# Mutational notes on a three-helix-rich minibinder for a GNAT acetyltransferase

## The target and its site

The target is a GNAT family acetyltransferase from *Turicibacter*, possibly one domain of a longer protein. Enzymes of this family transfer an acetyl group from acetyl-CoA to a substrate. The binder is a minibinder of 79 residues.

Both the structures and the outcomes described here come from computation; nobody has measured binding.

Target sequence: MKLKIRKMSELDAFKILFWQYSPPYDWYNLEGCEECLEELLYDEYYSVLNQKEQLIGFFCFGQSAQVSAGKMEGFYRDHEYLDIGLGMNPLLCGKGHGASFVQVGMAYAKNHFKAKKLRLTVADFNQRALKTYQKVGFKEIGEFNSQNIKFKVMSYED

Starting binder sequence: SEEALREARRIVRREFERNGLRDLLEPYDAVRDLLDGDEEAILRVLIEEWREAVARESAAEEEERRERRRRRDLERLRR

The two are predicted to dock like this:
């Protein structure tokens, strides 16, 4: 799969803002959140497109990929790790592309940010994502709760 | 054309006023033919009218919505 990665554009951010996922993943729907649009445009967010210019998903890096409750519990204090966040187009979810998509983000982190160690945070109910991260080599290092959602923190070292 | 864009803006504004700001399907469909299916042109009209609609909300309602969204939606983005 040959993908293009570029700094988040206004058009791509607007599409992402209104993505609709199937239950139970509709928890991730942003529903036109203005603050989310600002974050997509002005933080370290990147559009991921295929060669037909179709929006496949996005990556984000650094503080944008951290969860406030996890920061308060100290999970992000080790600055040797780069936090990575990602989302796939809901039309492409569940079609066997998750691992390759994650690996593209990992390679981008290595090549663009020179990251040697990666960290991510994922909701426990998102079992598909948890299995995908394990498959590509992430290992669970802890967990925390926020607003009745359990989050897993996972790490990867090349 | 400029006239098509002006008409598209009026239509989209009306759709947002009638149907709210949470779904783009109806306003998108309402102007698709008028803008010859040009997705970029349609989305730019939607963005402009969406931003204006958000700005027209009352200060008190806007502040309450921002506080609720900030706590919940930032956690969703970070997954």
């Amino acid at each position: 799969m040959k993908l293009k990665i570029r700094k988040m554009s206004e058009l791509d951010a607007f599409k992402i803002l209104f993505w609709q996922y199937s239950p139970p993943y509709d928890w991730y729907n942003l529903e036109g959140c203005e603050e989310c649009l600002e974050e997509l445009l002005y933080d370290e967010y990147y559009s991921v497109l295929n060669q037909k210019e179709q929006l496949i998903g996005f990556f984000c890096f650094g503080q944008s990929a951290q969860v406030s409750a996890g920061k308060m519990e100290g999970f992000y204090r080790d600055h040797e790790y780069l936090d990575i966040g990602l989302g796939m187009n809901p039309l492409l979810c569940g079609k066997g592309h998750g691992a390759s998509f994650v690996q593209v983000g990992m390679a981008y982190a290595k090549n663009h940010f020179k990251a040697k160690k990666l960290r991510l945070t994922v909701a426990d109910f998102n079992q598909r994502a948890l299995k995908t991260y394990q498959k590509v080599g992430f290992k669970e290092i802890g967990e925390f709760n926020s607003q009745n959602i359990k989050f897993k923190v996972m790490s990867y070292e090349d | 054309s400029e006239e098509a864009l002006r008409e598209a803006r009026r239509i989209v504004r009306r759709e947002f006023e009638r149907n709210g700001l949470r779904d783009l399907l109806e306003p998108y469909d309402a102007v698709r033919d008028l803008l010859d299916g040009d997705e970029e042109a349609i989305l730019r009209v939607l963005i402009e009218e969406w931003r204006e609609a958000v700005a027209r909300e009352s200060a008190a309602e806007e502040e309450e919505r921002r506080e609720r969204r900030r706590r919940r939606d930032l956690e969703r983005l970070r997954r």

The site on the target mixes grease with negative charge. One helix offers Leu11, Phe14, Leu17 and Phe18, with Glu10 and Lys15 alongside. A second helix carries the acidic residues Glu34, Glu35, Glu38 and Glu39 beside Leu37 and Leu40. Loop residues from Tyr21 to Cys33 and several strand residues complete the surface.

The starting binder meets the greasy patch with Leu24, Leu46, Ile47 and, most broadly, Trp50. Its arginines face the acids: Arg22 pairs with target Glu31, Arg51 with Glu10, Arg66 with Glu35 and Arg78 with Glu39. Its C-terminal tail, residues 73 to 79, runs along the target's loops and strands. This design is the first parent.

## The loop at position 22 and the C-terminal tail

The first mutant has alanine in place of Arg22, a loop residue that forms a salt bridge with target Glu31. Next to the parent, it is predicted to bind the target equally well, so the parent stays. Ala22 only grazes target Phe18. The lost salt bridge probably contributes little overall.

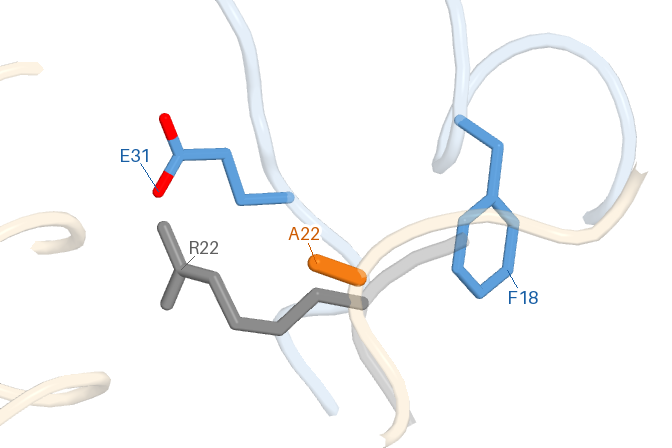
Alanine in place of Arg22, near target Phe18 and Glu31; old side chain gray, new one orange, target residues blue. Each close-up shows one of several predicted models, with close polar atoms joined by dashes; some don't hold up in repeat predictions, and the text doesn't count them.

The next mutant combines methionine in place of Leu21, leucine in place of Glu40, aspartate in place of Arg69 and histidine in place of Arg79. In the parent, Leu21 grazes Phe18, Glu40 lies against Leu11, Arg69 lies against Cys33, and Arg79 hydrogen-bonds to Tyr21 while covering Tyr28, Leu86 and Gly87. Predicted binding strength seems far lower than for the parent, which is kept. The model finds no dependable placement for this mutant. Aspartate brings negative charge toward an acidic surface, a plausible handicap, but the four mutations cannot be separated.

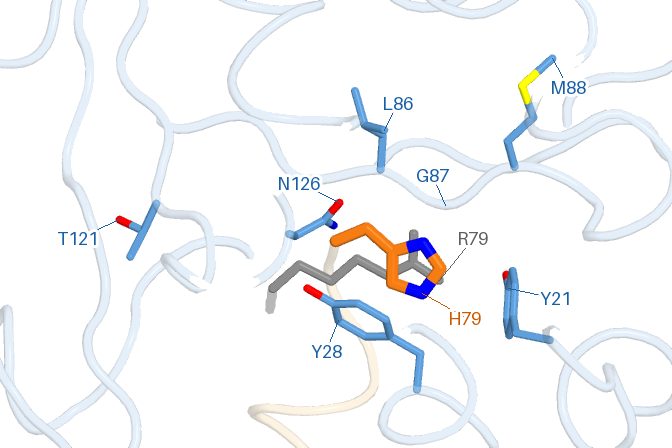
Histidine in place of Arg79, with target Tyr21, Tyr28, Leu86, Gly87, Met88, Thr121 and Asn126.

Another mutant has isoleucine in place of Leu77, a tail residue resting against target Leu30 and Glu39. This mutation is not predicted to change binding to the target, and the parent stays. Ile77 makes only glancing contacts, with Tyr28, Ala65, Gly85 and Thr121. Elsewhere, Trp50 gains Cys33, the backbones of Arg78 and target Leu86 hydrogen-bond, and the Arg22 salt bridge disappears. Gains and losses seem to offset each other.

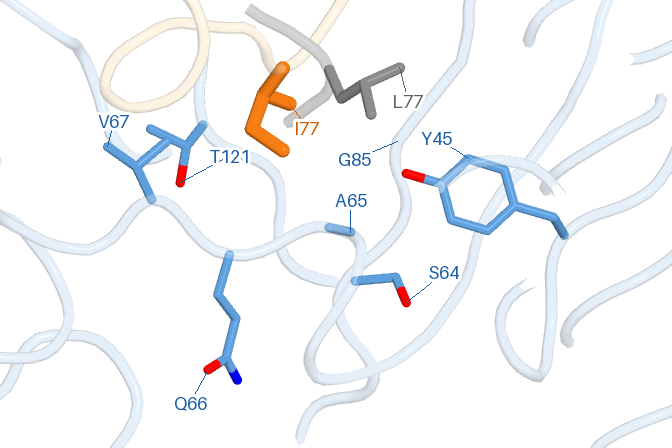
Isoleucine in place of Leu77, with target Tyr45, Ser64, Ala65, Gln66, Val67, Gly85 and Thr121.

## The third helix beside Glu34

Here alanine stands in place of Val54, a third-helix residue that lies against target Glu34. With this mutation in the binder, predicted affinity for the target falls, and the parent is retained. Ala54 just brushes Glu34, which suggests that the smaller side chain leaves contact unfilled.

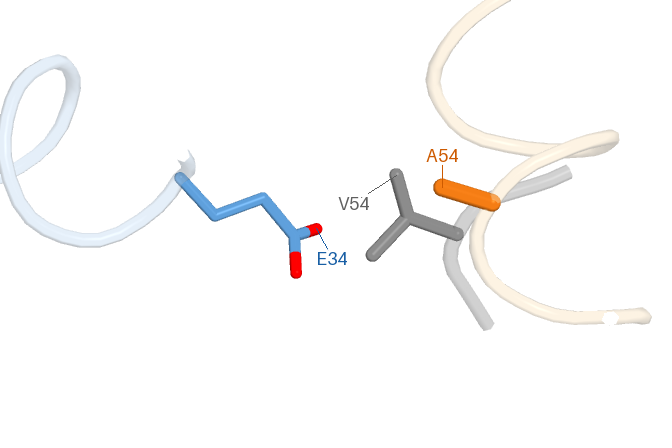
Alanine in place of Val54, with target Glu34.

The same position then takes tyrosine in place of Val54, starting from the same contact with Glu34. The mutant's predicted binding underperforms the parent's, which remains in place. Tyr54 still rests against Glu34, and Arg70, Leu74 and Glu75 gain contacts with Glu35, Glu39 and Val67. The contacts therefore do not explain the drop; the added bulk may be poorly tolerated.

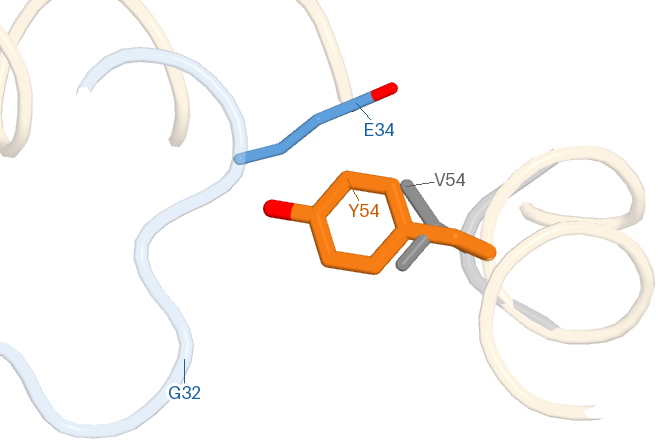
Tyrosine in place of Val54, with target Gly32 and Glu34.

The following mutant has valine in place of Trp50, leucine in place of Arg69, methionine in place of Asp73 and valine in place of Arg76. Trp50 spans Phe14, Leu17, Phe18, Gly32, Glu34 and Leu37; Arg69 touches Cys33, Asp73 touches Cys36, and Arg76 hydrogen-bonds to the backbone of Trp27 and Asn29. Evaluated by prediction, this combination hurts binding, and the parent stays. The pose shifts. Val50 keeps only Phe14, Leu69 meets Glu35 and Glu38, Met73 grazes Ser68, and Val76 has no lasting contact. Losing the broad aromatic surface probably costs something, though its share is not isolated.

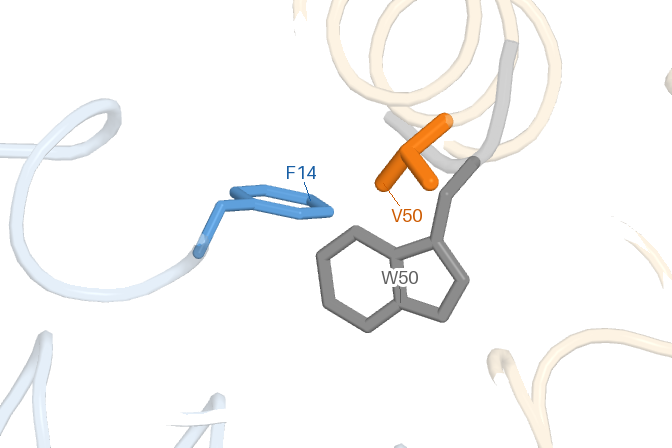
Valine in place of Trp50, with target Phe14, the old binder laid onto the new pose.

## Loop and helix-four positions, with helix one

This mutant carries alanine in place of Arg22, glutamine in place of Leu25, alanine in place of Glu62 and alanine in place of Arg72. Arg22 pairs with Glu31, Glu62 sits near the like charge of Glu34, and Leu25 and Arg72 have no lasting target contact. Next to the parent, the mutant is predicted to bind the target better, and all four mutations go into the new parent. Ala22 grazes Phe18, Ala72 grazes Asn29 and Leu30, and the other two new residues lack steady contacts. Removing the charge at position 62 may ease repulsion, although Glu57 now approaches Glu34. The mutation at position 22 was neutral alone; the other three are not separated.

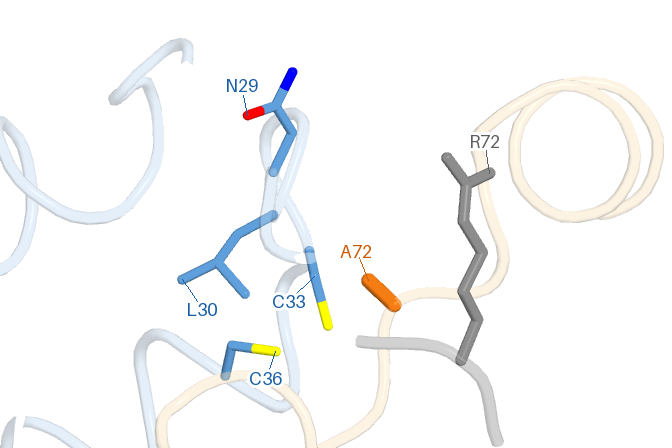
Alanine in place of Arg72, with target Asn29, Leu30, Cys33 and Cys36, the old binder laid onto the new pose.

Proline now appears in place of Ala59, a helix-four residue without steady target contact. Predicted binding strength seems level with the parent's, and the parent stays. Pro59 has no steady contact either, consistent with a position outside the interface.

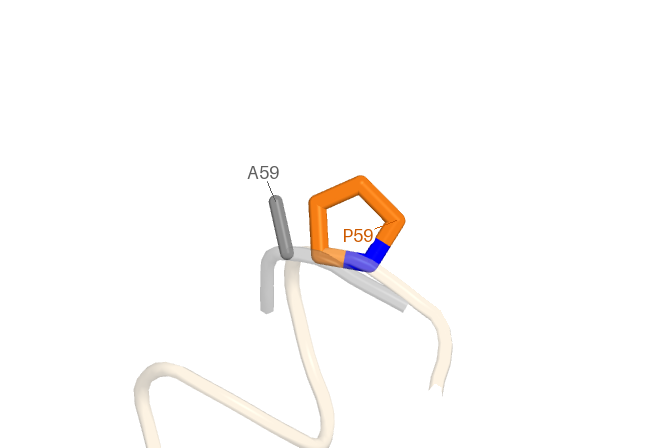
Proline in place of Ala59, with no target residue close enough to be drawn.

In helix one, valine takes the place of Leu5, which also has no steady contact with the target. The mutation is predicted to leave binding unchanged, so the parent stays. Val5 remains away from the target. Arg76 gains a hydrogen bond to the backbone of Asn29, Arg78 gains contact with Val67, and Glu57 moves off Glu34. These small changes do not register in the outcome.

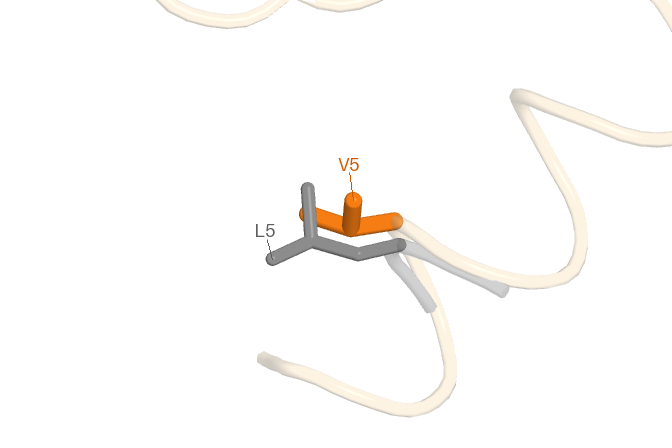
Valine in place of Leu5, with no target residue close enough to be drawn.

Back in helix four, glutamate stands in place of Arg69, which in this parent forms salt bridges with Glu34 and Glu35 and lies against Glu31 and Cys33. With this mutation in the binder, predicted affinity falls, and the parent is kept. Glu69 still touches Cys33 and hydrogen-bonds to the backbone of Glu34, but the salt bridges are gone. Reversed charge beside the target's acids is the likely reason.

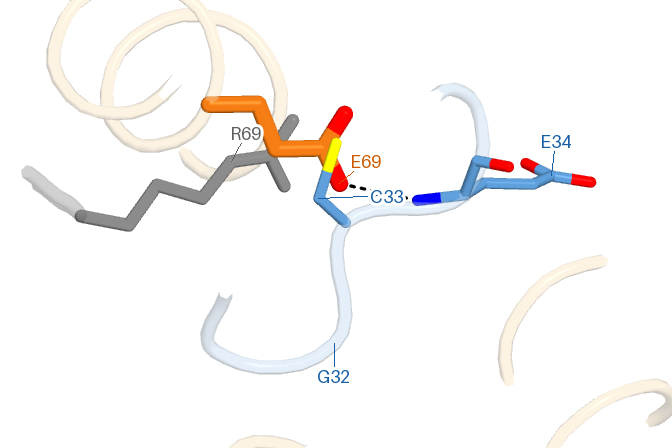
Glutamate in place of Arg69, with target Gly32, Cys33 and Glu34, the old binder laid onto the new pose.

## Position 77 in the tail, and helix one at position 12

The next mutant has tyrosine in place of Leu77, which in this parent rests against target Leu30 and Tyr45. Its predicted binding parallels the parent's, and the parent stays. Tyr77 holds no steady contact, so the original contacts are probably not decisive.

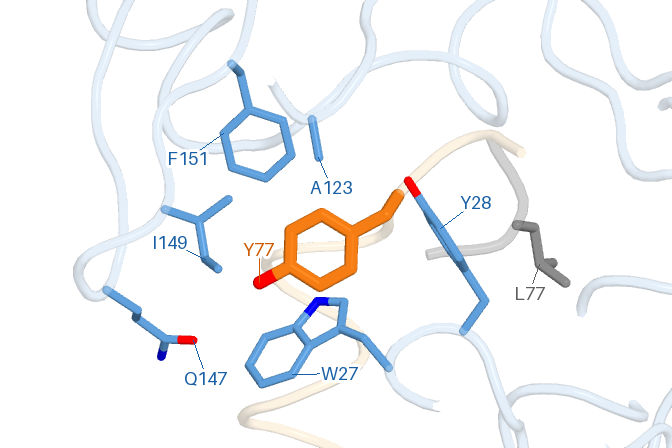
Tyrosine in place of Leu77, with target Trp27, Tyr28, Ala123, Gln147, Ile149 and Phe151, the old binder laid onto the new pose.

Phenylalanine in place of Leu77 begins from the same contacts with Leu30 and Tyr45. Evaluated by prediction, it neither helps nor hurts binding, and the parent stays. Phe77 lies against Leu30 and Leu40, an apparently equivalent greasy contact.

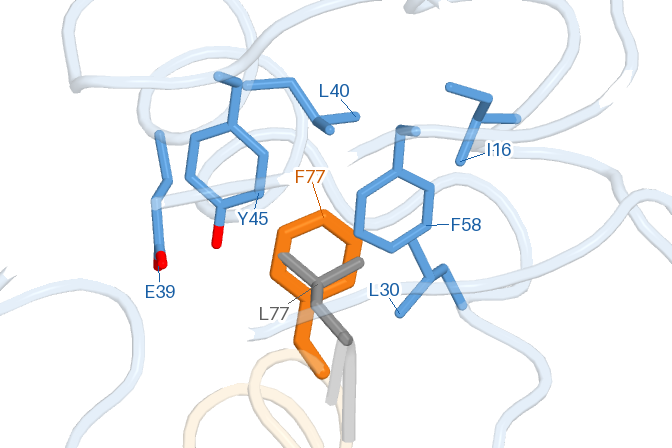
Phenylalanine in place of Leu77, with target Ile16, Leu30, Glu39, Leu40, Tyr45 and Phe58.

In helix one, alanine replaces Val12, a residue with no steady target contact. Next to the parent, this mutant is predicted to bind the target better, and it becomes the new parent. Ala12 does not touch the target either. Ala22 settles against Glu31, Arg76 hydrogen-bonds to the backbone of Asn29, and Arg78 reaches Val67. Two of these gains also appear with the neutral mutation at Leu5, so they do not account for the improvement.

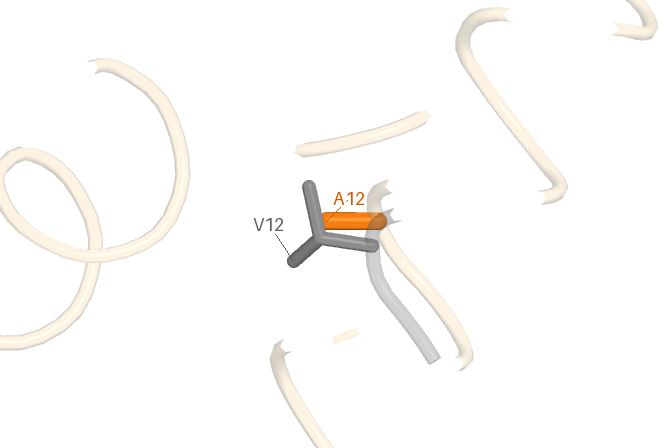
Alanine in place of Val12, with no target residue close enough to be drawn.

## The loop, the third helix and Arg78

This mutant combines serine in place of Ala22, threonine in place of Asp23, aspartate in place of Glu39 and phenylalanine in place of Val54. Ala22 lies against target Glu31; Asp23 grazes Phe18 and Gln20, Glu39 grazes Lys15, and Val54 grazes Glu34. Predicted binding strength seems lower than for the parent, which stays. Ser22 keeps Glu31, Thr23 grazes Phe18, Asp39 forms a salt bridge with Lys15, and Phe54 rests against Glu34. Arg78 loses Val67. The new contacts look favorable, so they do not explain the result.

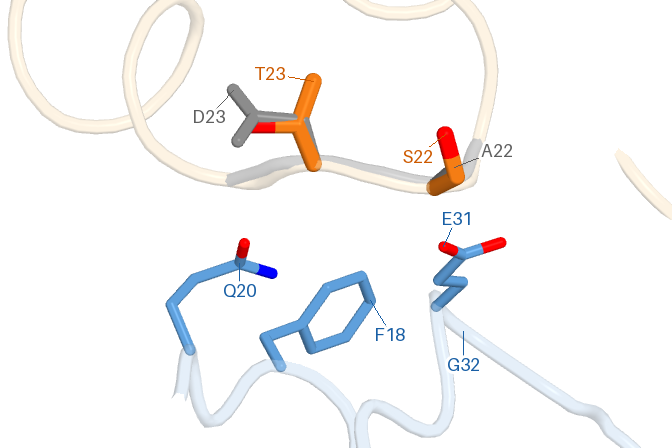
Serine in place of Ala22 and threonine in place of Asp23, with target Phe18, Gln20, Glu31 and Gly32.

In the tail, asparagine stands in place of Arg78, which forms a salt bridge with Glu39, hydrogen-bonds to the backbone of Ser64 and Gln66, and touches Ala65 and Val67. This mutation is not predicted to change binding, and the parent stays. Asn78 finds different partners: its side chain hydrogen-bonds to the backbone of Thr121, its backbone bonds with Leu86 and Asn126, and it lies against Val122 and Tyr133. This polar replacement set probably compensates for the lost salt bridge.

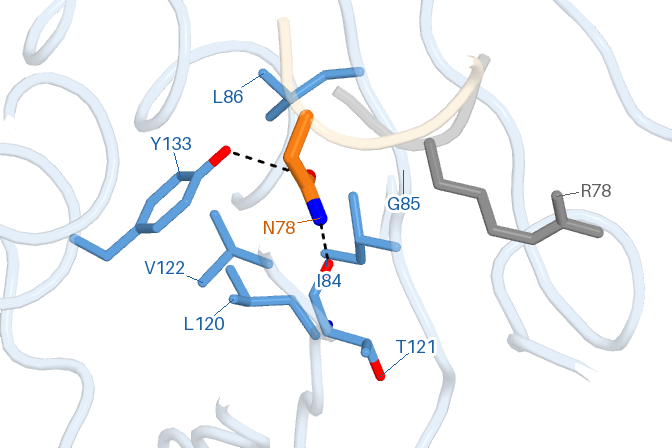
Asparagine in place of Arg78, with target Ile84, Gly85, Leu86, Leu120, Thr121, Val122 and Tyr133, the old binder laid onto the new pose.

Another mutant has isoleucine in place of Glu39, leucine in place of Ile47, glutamate in place of Trp50 and leucine in place of Arg78. Glu39 grazes Lys15, Ile47 rests against Glu10 and Phe14, Trp50 covers the greasy patch and Glu34, and Arg78 has the tail contacts just described. With these mutations in the binder, predicted affinity falls steeply, and the parent stays. No reliable complex emerges. A charged residue in place of the tryptophan is a likely burden, but the four effects are entangled.

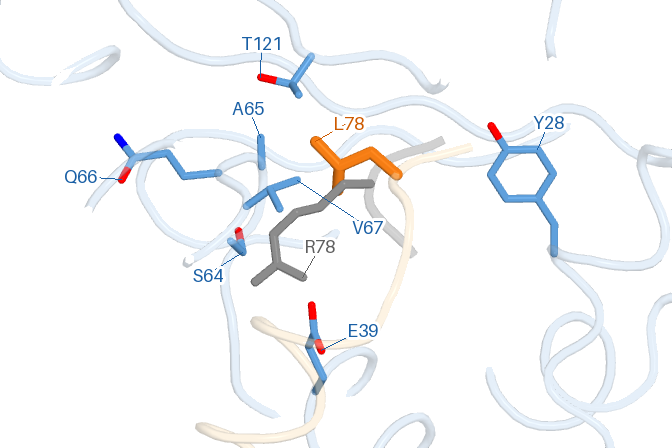
Leucine in place of Arg78, with target Tyr28, Glu39, Ser64, Ala65, Gln66, Val67 and Thr121.

## The third-helix face and its neighbors

Here asparagine stands in place of Glu39, arginine in place of Leu46, threonine in place of Ile47 and glutamate in place of Arg65. Glu39 grazes Lys15, Leu46 lies against Phe14, Ile47 against Glu10 and Phe14, and Arg65 forms a salt bridge with Glu34. The mutant's predicted binding falls far short of the parent's, which stays. The model cannot settle on a binding pose. Polar residues facing Phe14 and a reversed charge facing Glu34 are plausible causes, not separable here.

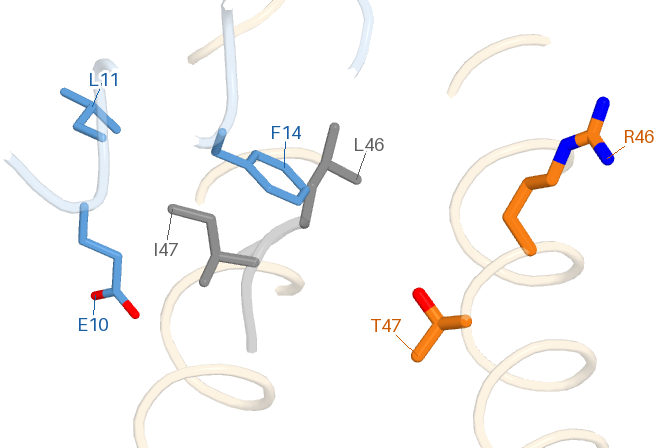
Threonine in place of Ile47 and arginine in place of Leu46, with target Glu10, Leu11 and Phe14, the mutant laid onto the parent's pose.

Glutamine then takes the place of Glu40, a third-helix residue lying against target Leu11. Evaluated by prediction, this mutation helps binding greatly, and the mutant becomes the new parent. Gln40 has no steady contact, and the pose shifts. Ala22 and Leu24 gain backbone hydrogen bonds with the backbones of Glu34 and Gly32, and Leu24 reaches Leu17; Ala22 loses Glu31, Ile47 loses Glu10 and Trp50 loses Leu17. Shedding a negative charge near an acidic target may help, but the contacts alone do not explain so large a gain.

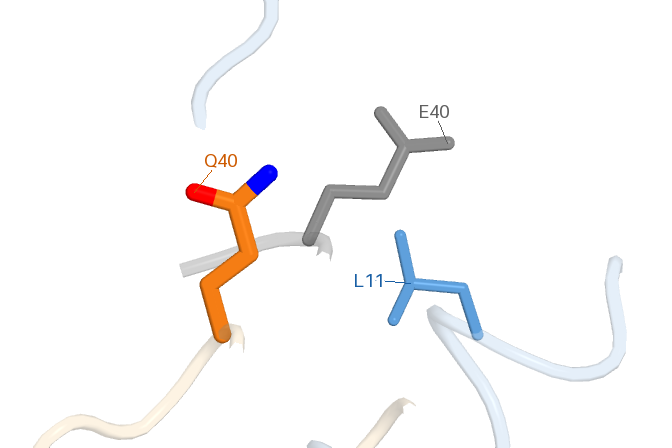
Glutamine in place of Glu40, with target Leu11.

The next mutant has arginine in place of Trp50, which in this parent rests against Phe14 and Leu37. Next to the parent, it is predicted to bind the target far worse, and the parent stays. No trustworthy pose remains. A charged side chain is probably a poor substitute for an aromatic one against these greasy residues.

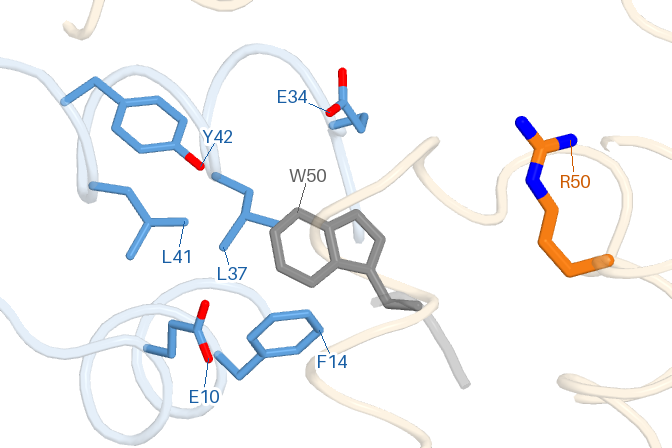
Arginine in place of Trp50, with target Glu10, Phe14, Glu34, Leu37, Leu41 and Tyr42, the mutant laid onto the parent's pose.

## The resulting interface

The overall best design is the mutant with glutamine at position 40. It also carries Ala12, Ala22, Gln25, Ala62 and Ala72, and is predicted to bind far better than the starting design.

Best binder sequence: SEEALREARRIARREFERNGLADLQEPYDAVRDLLDGDEQAILRVLIEEWREAVARESAAEAEERRERRRRADLERLRR

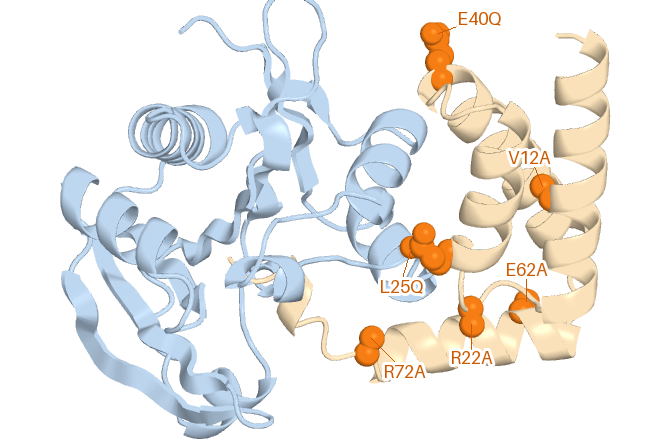
The whole final complex, target pale blue and binder pale orange, with side chains that differ from the start as orange spheres.

## What this target wants from a binder

The predictions favor a greasy third-helix face against target Leu11, Phe14, Phe18 and Leu37. Position 50 wants tryptophan: arginine alone is severely damaging, and valine and glutamate appear only in mutants that lose ground. Leu46 and Ile47 belong to the same face, but their replacements come only in failing combinations. Position 54 favors valine; alanine and tyrosine each weaken predicted binding alone, and phenylalanine does so in company.

Around target Glu34, Glu35, Glu38 and Asp43, the predictions favor positive charge. Arg69 has the clearest support, since glutamate alone costs affinity there. Arg65 and Arg68 form salt bridges in the best model, but neither has been tested alone. Added negative charge is best avoided here. At position 40, neutral, polar glutamine is strongly favored over glutamate, while leucine is tried only within a failing group.

The tail is more forgiving. Position 77 accepts leucine, isoleucine, tyrosine or phenylalanine, and position 78 accepts asparagine as well as arginine; leucine at 78 remains unresolved. Arg79 contacts Tyr21, Tyr28 and Leu86, but its importance is not isolated. Arg22 is dispensable. Residues away from the target can still matter, as alanine at position 12 shows, for reasons the contacts leave open.